Side-chain swaps in a minibinder against Bacillales thioredoxin

The target is a thioredoxin from Bacillales, one of a family of small proteins that carry out thiol-disulfide exchange. Its binding site combines a short helical stretch, part of a strand and two loops that each present a phenylalanine.

Target sequence: MQEYVELTELLTDIEGHPLSLLFIKTANCGVCDVTYVRTVELLKQYPQVKSMVASMEKMPNLSGEFLVFTAPAILLFMDGKEVFRQARFVSFDKLENVLKLTVDAT

Starting binder, 82 residues: GIEIKKKPYVLEGGKYSFVVEFEFYRNGEVIAFANFFYKLNGEYRYIIDEEDDEAELYVRRLIEKLLEEAKEEFEKYIRELQ

Predicted complex (target, then binder):
């Protein structure tokens, strides 16, 4: 995934791709690393998805911008508009189902 | 039963400036969050993060009560700014 440290660049790339996924993580989050690896593996089947990662510590304005307070968080955008999210309790079955639906719709 | 902890936070930057987090615990383990995000003008949205459908339903049955409590925390915050 491409790492972002600047909110403006992140927002530009979300708007600039038909389908994008934002992974939000924090330091000292044991589950974030495992969830990240599983997300990267899943996204190999969906190369049309722009994959992005950001850290709450490096980009503190994430929380107020995306309404995310818990990590890990996965947000999916279609044409720059949020269409799916999961935070803390990530279900990869639900994530894959949404990826299939959004890819089919684009 | 289920224990609920309320935690207000001031946010740094972005569209929303304040959040009231409700953490839901069963047997010492968190099963859900309900987070009420506020703009300074009083506009709000809430997000539920849950372990399963049962936890989501539990939170949603309480949502009007949680909104009242979140609004009280937001109004305290606004008074402190004035």
């Amino acid at each position: 995934m491409q790492e972002y440290v600047e909110l403006t660049e992140l927002l530009t790339d979300i708007e600039g791709h038909p389908l994008s996924l934002l992974f939000i993580k924090t330091a000292n989050c044991g589950v974030c690393d495992v969830t990240y690896v599983r997300t990267v593996e899943l996204l190999k089947q969906y190369p049309q998805v722009k994959s992005m990662v950001a850290s709450m510590e490096k980009m503190p304005n994430l929380s107020g911008e995306f309404l995310v307070f818990t990590a890990p968080a996965i947000l999916l955008f279609m044409d720059g508009k949020e269409v799916f999210r999961q935070a803390r309790f990530v279900s990869f079955d639900k994530l894959e189902n949404v990826l299939k639906l959004t890819v089919d719709a684009t | 039963g289920i224990e609920i902890k309320k935690k207000p936070y001031v946010l740094e930057g972005g569209k929303y400036s304040f959040v009231v987090e409700f953490e839901f615990y069963r047997n010492g383990e968190v099963i859900a969050f309900a987070n009420f995000f506020y703009k300074l003008n009083g506009e709000y949205r809430y997000i539920i993060d849950e372990e399963d459908d049962e936890a989501e339903l539990y939170v949603r049955r309480l949502i009007e009560k949680l909104l009242e409590e979140a609004k009280e925390e937001f109004e305290k915050y606004i008074r402190e700014l004035q």

All structures here are models, so every effect on binding is a prediction rather than a measurement. Each trial swaps one or two binder residues in the running best, initially the starting design, and is compared with it.

Trial 1 is Y16→V/E21→D. Loop residue Y16 touches target G64 and L67, with a backbone hydrogen bond to G64, while E21 on strand 2 meets target F69. Computed binding goes down, and the complex cannot be modeled reliably. The shorter side chains may not reach their partners, though either swap could be responsible.

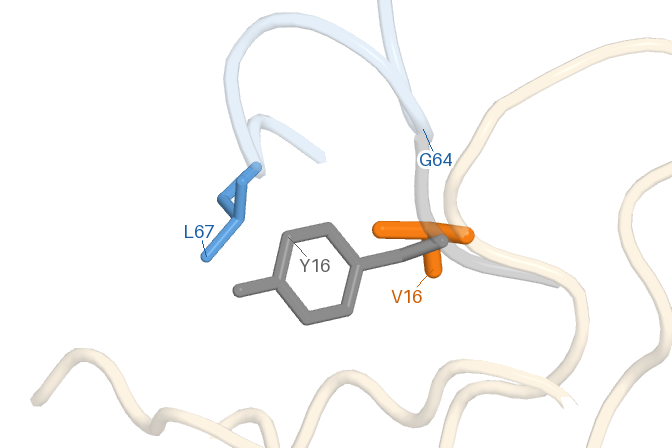
Y16→V overlaid on the earlier pose near target G64 and L67, with the old side chain gray, the new one orange and target residues blue. Throughout, dashed lines are the polar contacts of just the one model drawn; only those that persist from model to model count as bonds in the text.

Trial 2, V19→I, alters a strand 2 valine that rests against target F69. Predicted affinity is much lower, with no dependable binding geometry. The fit against the ring may leave no room for an extra carbon.

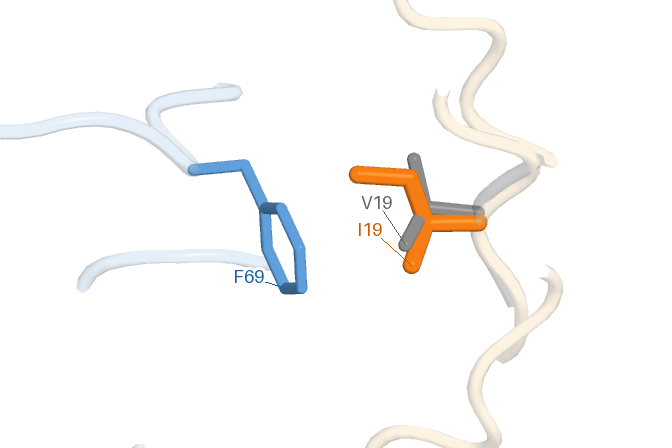
V19→I overlaid on the earlier pose, with target F69.

Trial 3 makes Y9→E on strand 1, where the tyrosine also touches target F69. Computed binding goes up, and this becomes the running best. E9 keeps that contact, binder F37 now reaches F69 too, and hydrogen bonding to target T70 passes from binder D49 to E21 and N35. Removing the bulky ring may let the sheet settle differently against this loop.

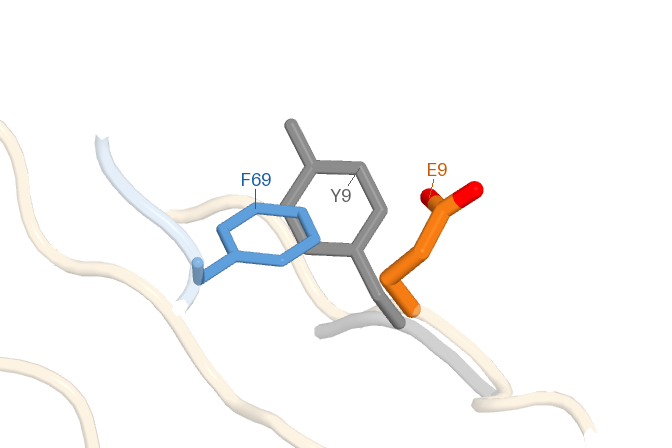
Y9→E beside target F69.

In trial 4, E21→Y replaces a glutamate that touches target F69 and hydrogen-bonds to T70. Predicted affinity is essentially unchanged, and the swap is not kept. Y21 lies against both residues, binder D49 takes over from N35 in bonding to T70, and binder F37 leaves F69. The gains and losses may cancel.

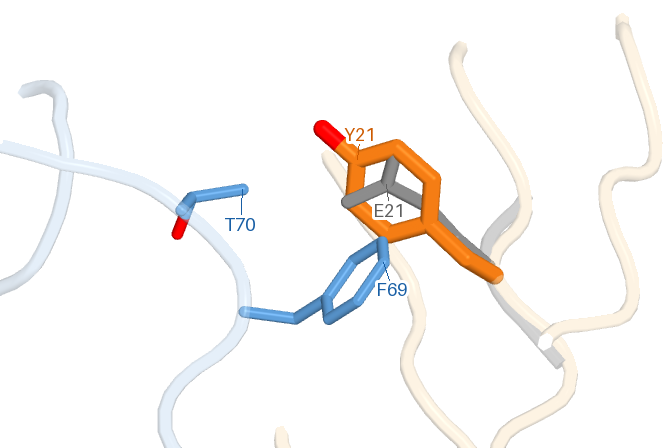
E21→Y with target F69 and T70.

Trial 5 is E51→Y, at a loop position against target F89. Computed binding goes down sharply. The tyrosine still meets F89, but binder E21 and N35 lose their hydrogen bonds to target T70, suggesting that accommodating the ring shifts the neighboring interface.

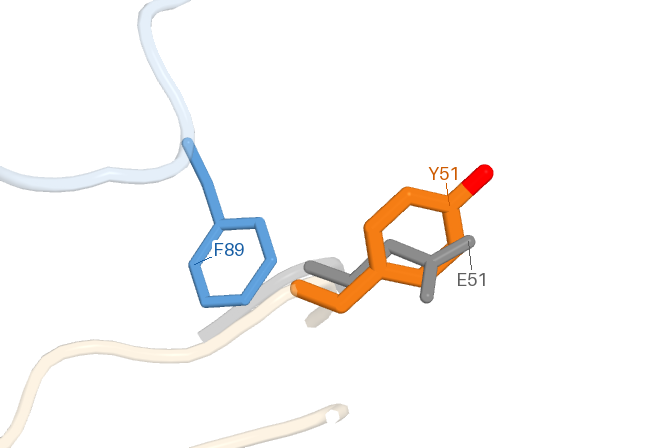
E51→Y beside target F89.

Trial 6 combines G14→R/E50→T. Loop residue G14 only grazes target N61, G64 and E65, as E50 on strand 4 does target F89. Predicted affinity is far lower. R14 reaches target L7 and forms a salt bridge with E65, yet binder E21 and N35 no longer bond to target T70. New contacts at the edge may come at the center's expense.

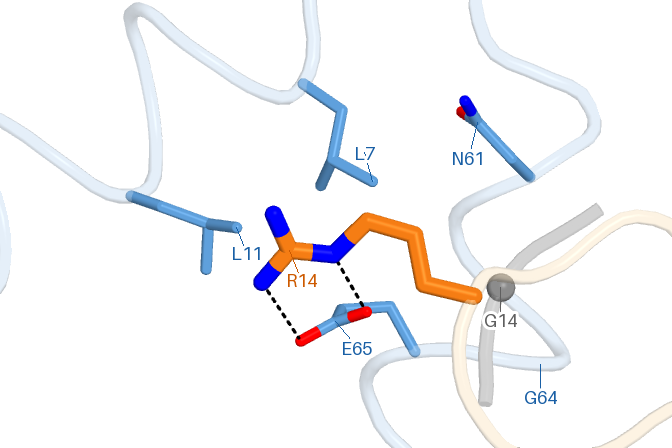
G14→R among target L7, L11, N61, G64 and E65.

Trial 7, N35→R, changes a strand 3 residue hydrogen-bonded to target T70. The result is much lower predicted affinity. R35 keeps the bond and adds contact with target F69, but binder L11 leaves target S63, and binder K15 loses its contact and salt bridge with target E65. The long arginine may push that binder loop away.

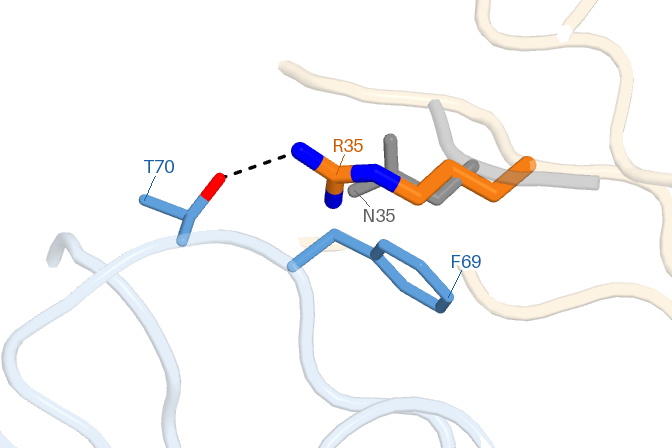
N35→R with target F69 and T70.

Trial 8 makes F33→Y/F37→L on strand 3. F33 sits against target T70, R88 and F89, and F37 against target L67, V68 and F69. Computed binding goes down steeply, leaving the binder's placement uncertain. Burying a hydroxyl or losing a broad nonpolar ring could each be costly.

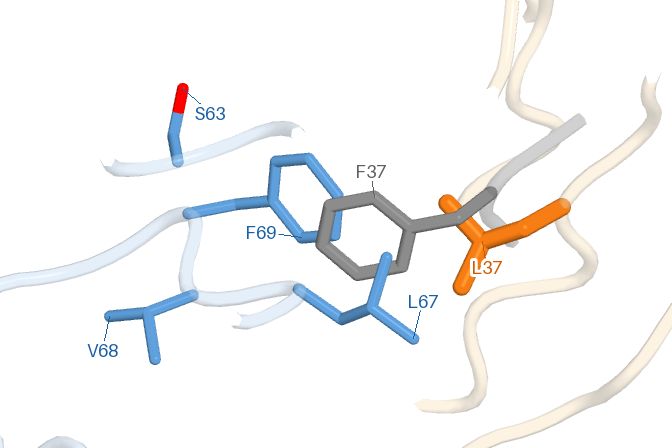
F37→L near target S63, L67, V68 and F69.

Trial 9 is I47→R on strand 4, where the isoleucine leans on target R85. Predicted affinity is lower. R47 adds contact with target L67 but brings its positive charge close to R85, and binder Y16 loses its packing against target G64. Charge repulsion is a likely cause.

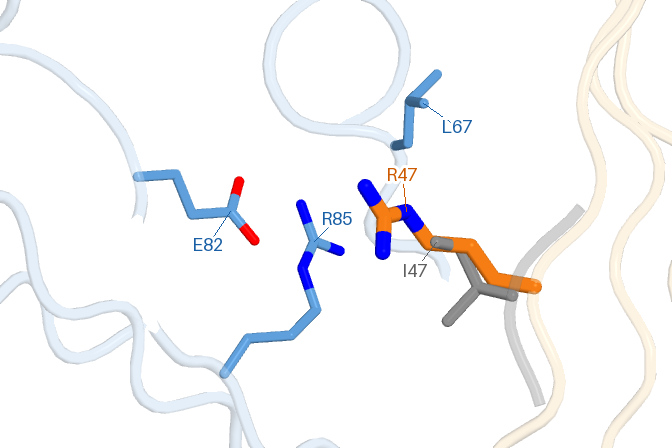
I47→R with target L67, E82 and R85.

Trial 10 pairs E21→Y/D49→I. E21 contacts target F69 and bonds to T70, while D49 on strand 4 touches target A87. Computed binding goes down. Y21 retains only F69, I49 spreads across target T70, A87 and F89, and binder E12 gains a backbone hydrogen bond with target N61. Since E21→Y alone is neutral when D49 can bond to T70, removing both carboxylates may be the problem.

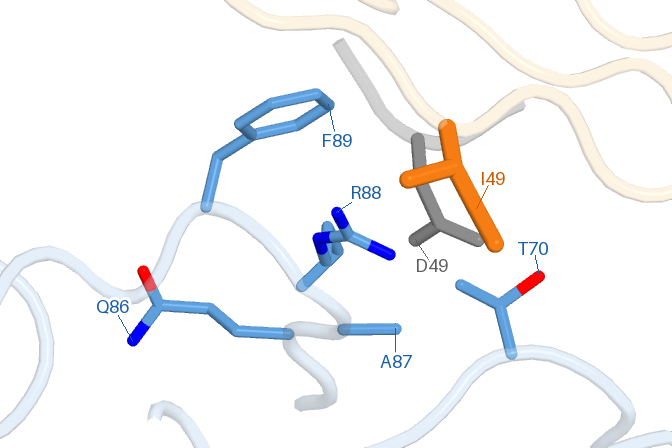
D49→I among target T70, Q86, A87, R88 and F89.

Trial 11, I31→N/E50→A, changes residues on strands 3 and 4 that only brush target F89. Predicted affinity is higher, and both swaps join the running best. The new side chains remain just as peripheral, so the contacts do not explain the gain.

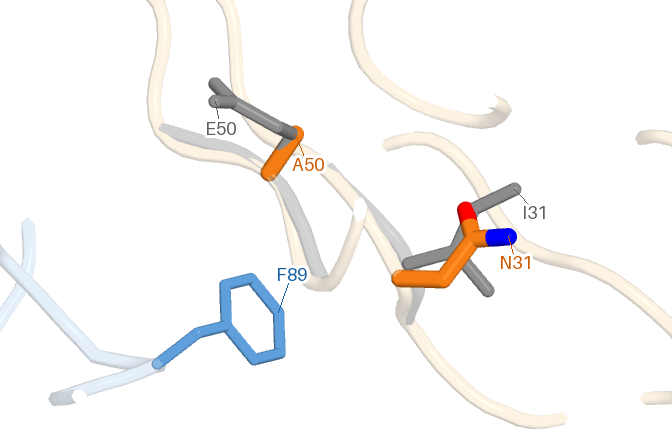
I31→N/E50→A near target F89.

Trial 12 is F37→L/I47→D. F37 covers target L67, V68 and F69, and I47 meets target R85. Computed binding goes far down, and no trustworthy complex emerges. Aspartate could in principle pair with R85, but shrinking two hydrophobic side chains probably costs more than that could repay.

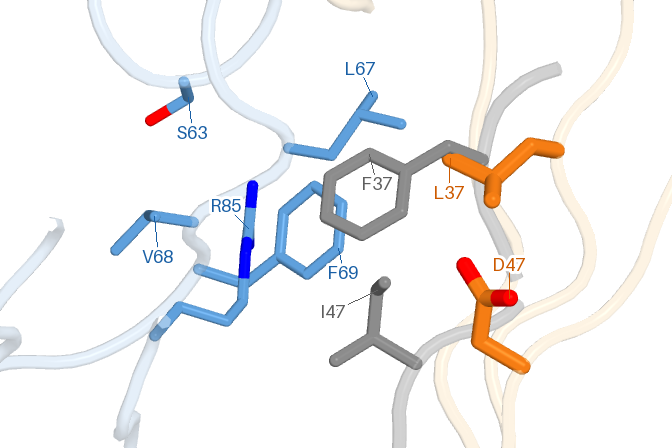
F37→L/I47→D with target S63, L67, V68, F69 and R85.

Trial 13 makes E9→K/F33→Y, where E9 touches target F69 and F33 adjoins target T70, R88 and F89. Predicted affinity is much lower, and the binding mode is unresolved. F33→Y is shared with trial 8, which casts suspicion on the hydroxyl, although the charge reversal may also matter.

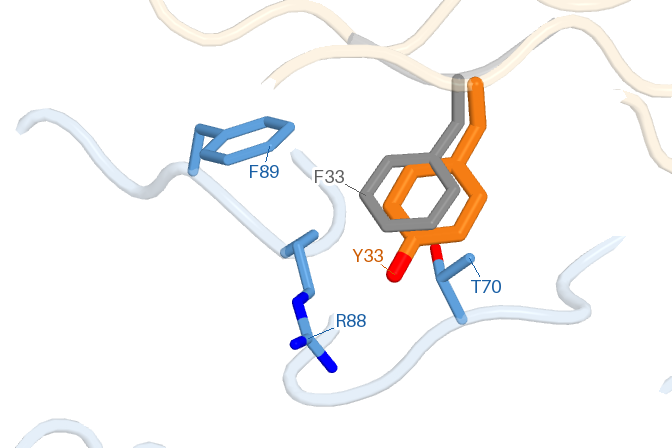
F33→Y with target T70, R88 and F89.

In trial 14, F37→M/R45→M replaces the ring lying on target L67, V68 and F69 and a strand 4 arginine that also meets L67. Computed binding goes down heavily, with a model too uncertain to assign contacts. Flexible methionines may be hydrophobic enough yet lack the shape this patch needs.

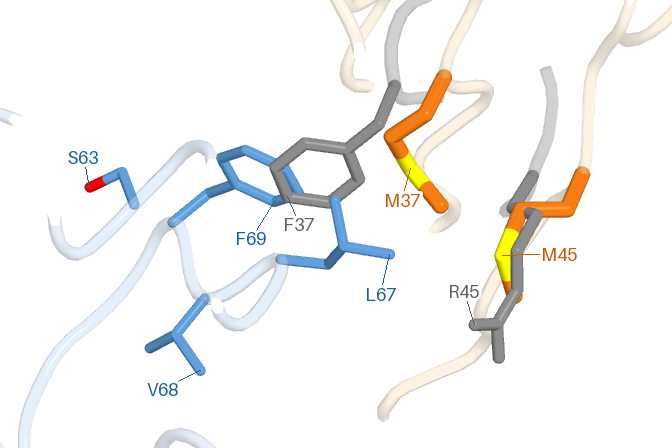
F37→M/R45→M near target S63, L67, V68 and F69.

Trial 15 is Y16→F/E21→H. Y16 lies against target G64 and L67, and E21 touches target F69 and bonds to T70. Computed binding goes up, and both swaps are carried forward. F16 preserves the tyrosine's contacts, including the backbone bond to G64, so the hydroxyl appears dispensable. H21 touches only F69. Also lost are binder N35's bond to T70, binder F37's contact with F69 and binder D49's bond to the target A87 backbone, leaving the gain without a clear explanation.

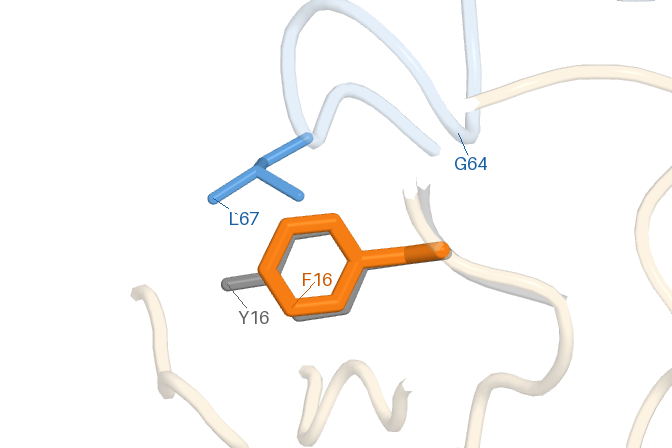
Y16→F beside target G64 and L67.

Trial 16 combines V19→M/E51→Y, at positions touching target F69 and F89 respectively. Predicted affinity comes out lower. Both new residues keep those partners, but binder L11 loses contact with F69. As with the earlier swaps at these positions, added bulk may be hard to accommodate.

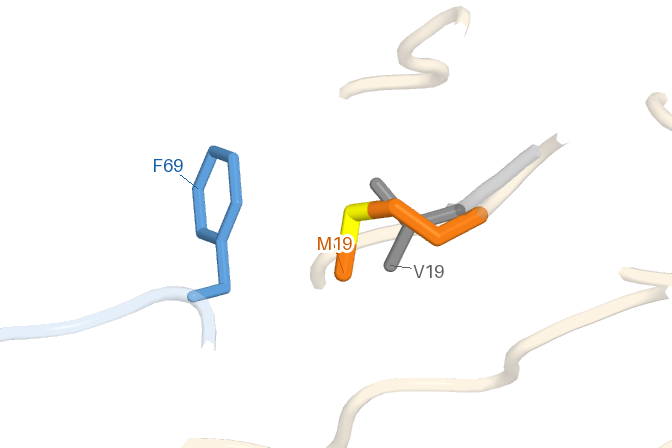
V19→M beside target F69.

Trial 17 makes E9→W/F37→R. E9 contacts target F69, and F37 rests on target L67 and V68. Computed binding goes down by a wide margin, with no reliable docked arrangement. A charge on the nonpolar patch, a large ring back at position 9, or both could account for it.

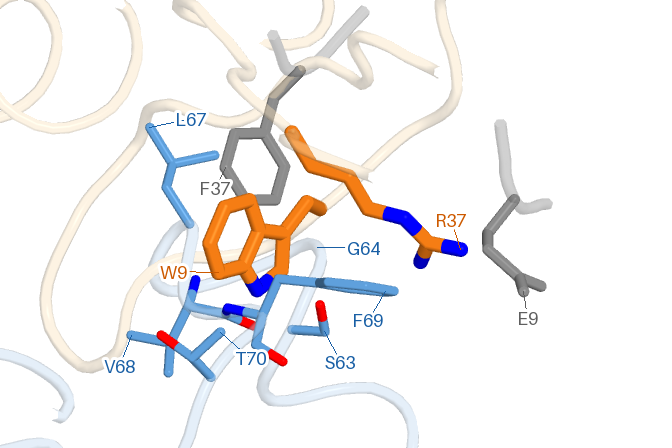
E9→W/F37→R overlaid on the earlier pose, with target S63, G64, L67, V68, F69 and T70.

Trial 18 is K15→S/R45→L. Loop residue K15 makes a backbone hydrogen bond with target G64 and a salt bridge with E65, while R45 touches target L67. Predicted affinity is far lower, and the new contacts cannot be established. Serine cannot supply the salt bridge, a plausible cost, though the two swaps are not tested separately.

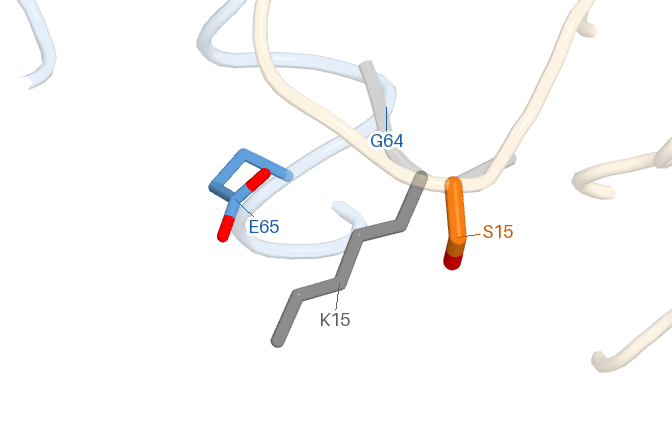
K15→S overlaid on the earlier pose, with target G64 and E65.

The best design overall comes from trial 15. It carries Y9→E/Y16→F/E21→H/I31→N/E50→A, has a confidently modeled interface, and its predicted affinity is much higher than that of the start.

Final sequence: GIEIKKKPEVLEGGKFSFVVHFEFYRNGEVNAFANFFYKLNGEYRYIIDAEDDEAELYVRRLIEKLLEEAKEEFEKYIRELQ

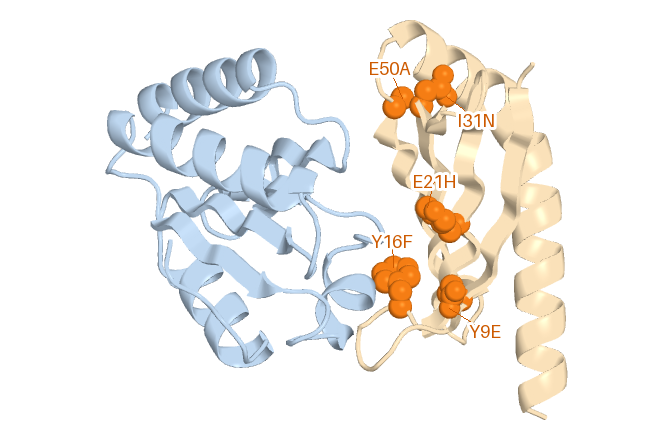
The final complex, with the target pale blue, the binder pale orange and side chains that differ from the start as orange spheres.

The predictions favor a binder that lays phenylalanines against the target's two loops: F33 on target T70, R88 and F89, and F37 on target L67 and V68. Every variant replacing either has far lower computed binding, though each also carries a second swap. Around target F69, the favored binder residues are a compact V19, L11, glutamate rather than tyrosine at 9, and histidine at the more tolerant position 21, introduced together with F16.

At the target helix, the favored design bonds the backbones of K15 and F16 to target G64, with a positive side chain at 15 for target E65 and an aromatic one at 16 for target L67. On strand 4 it retains R45 against target L67, nonpolar I47 against target R85 and the small, polar D49 against target A87. The models argue against extra bulk at binder positions 19 and 51, arginine at 35, a positive charge beside target R85, and new contacts that displace existing ones.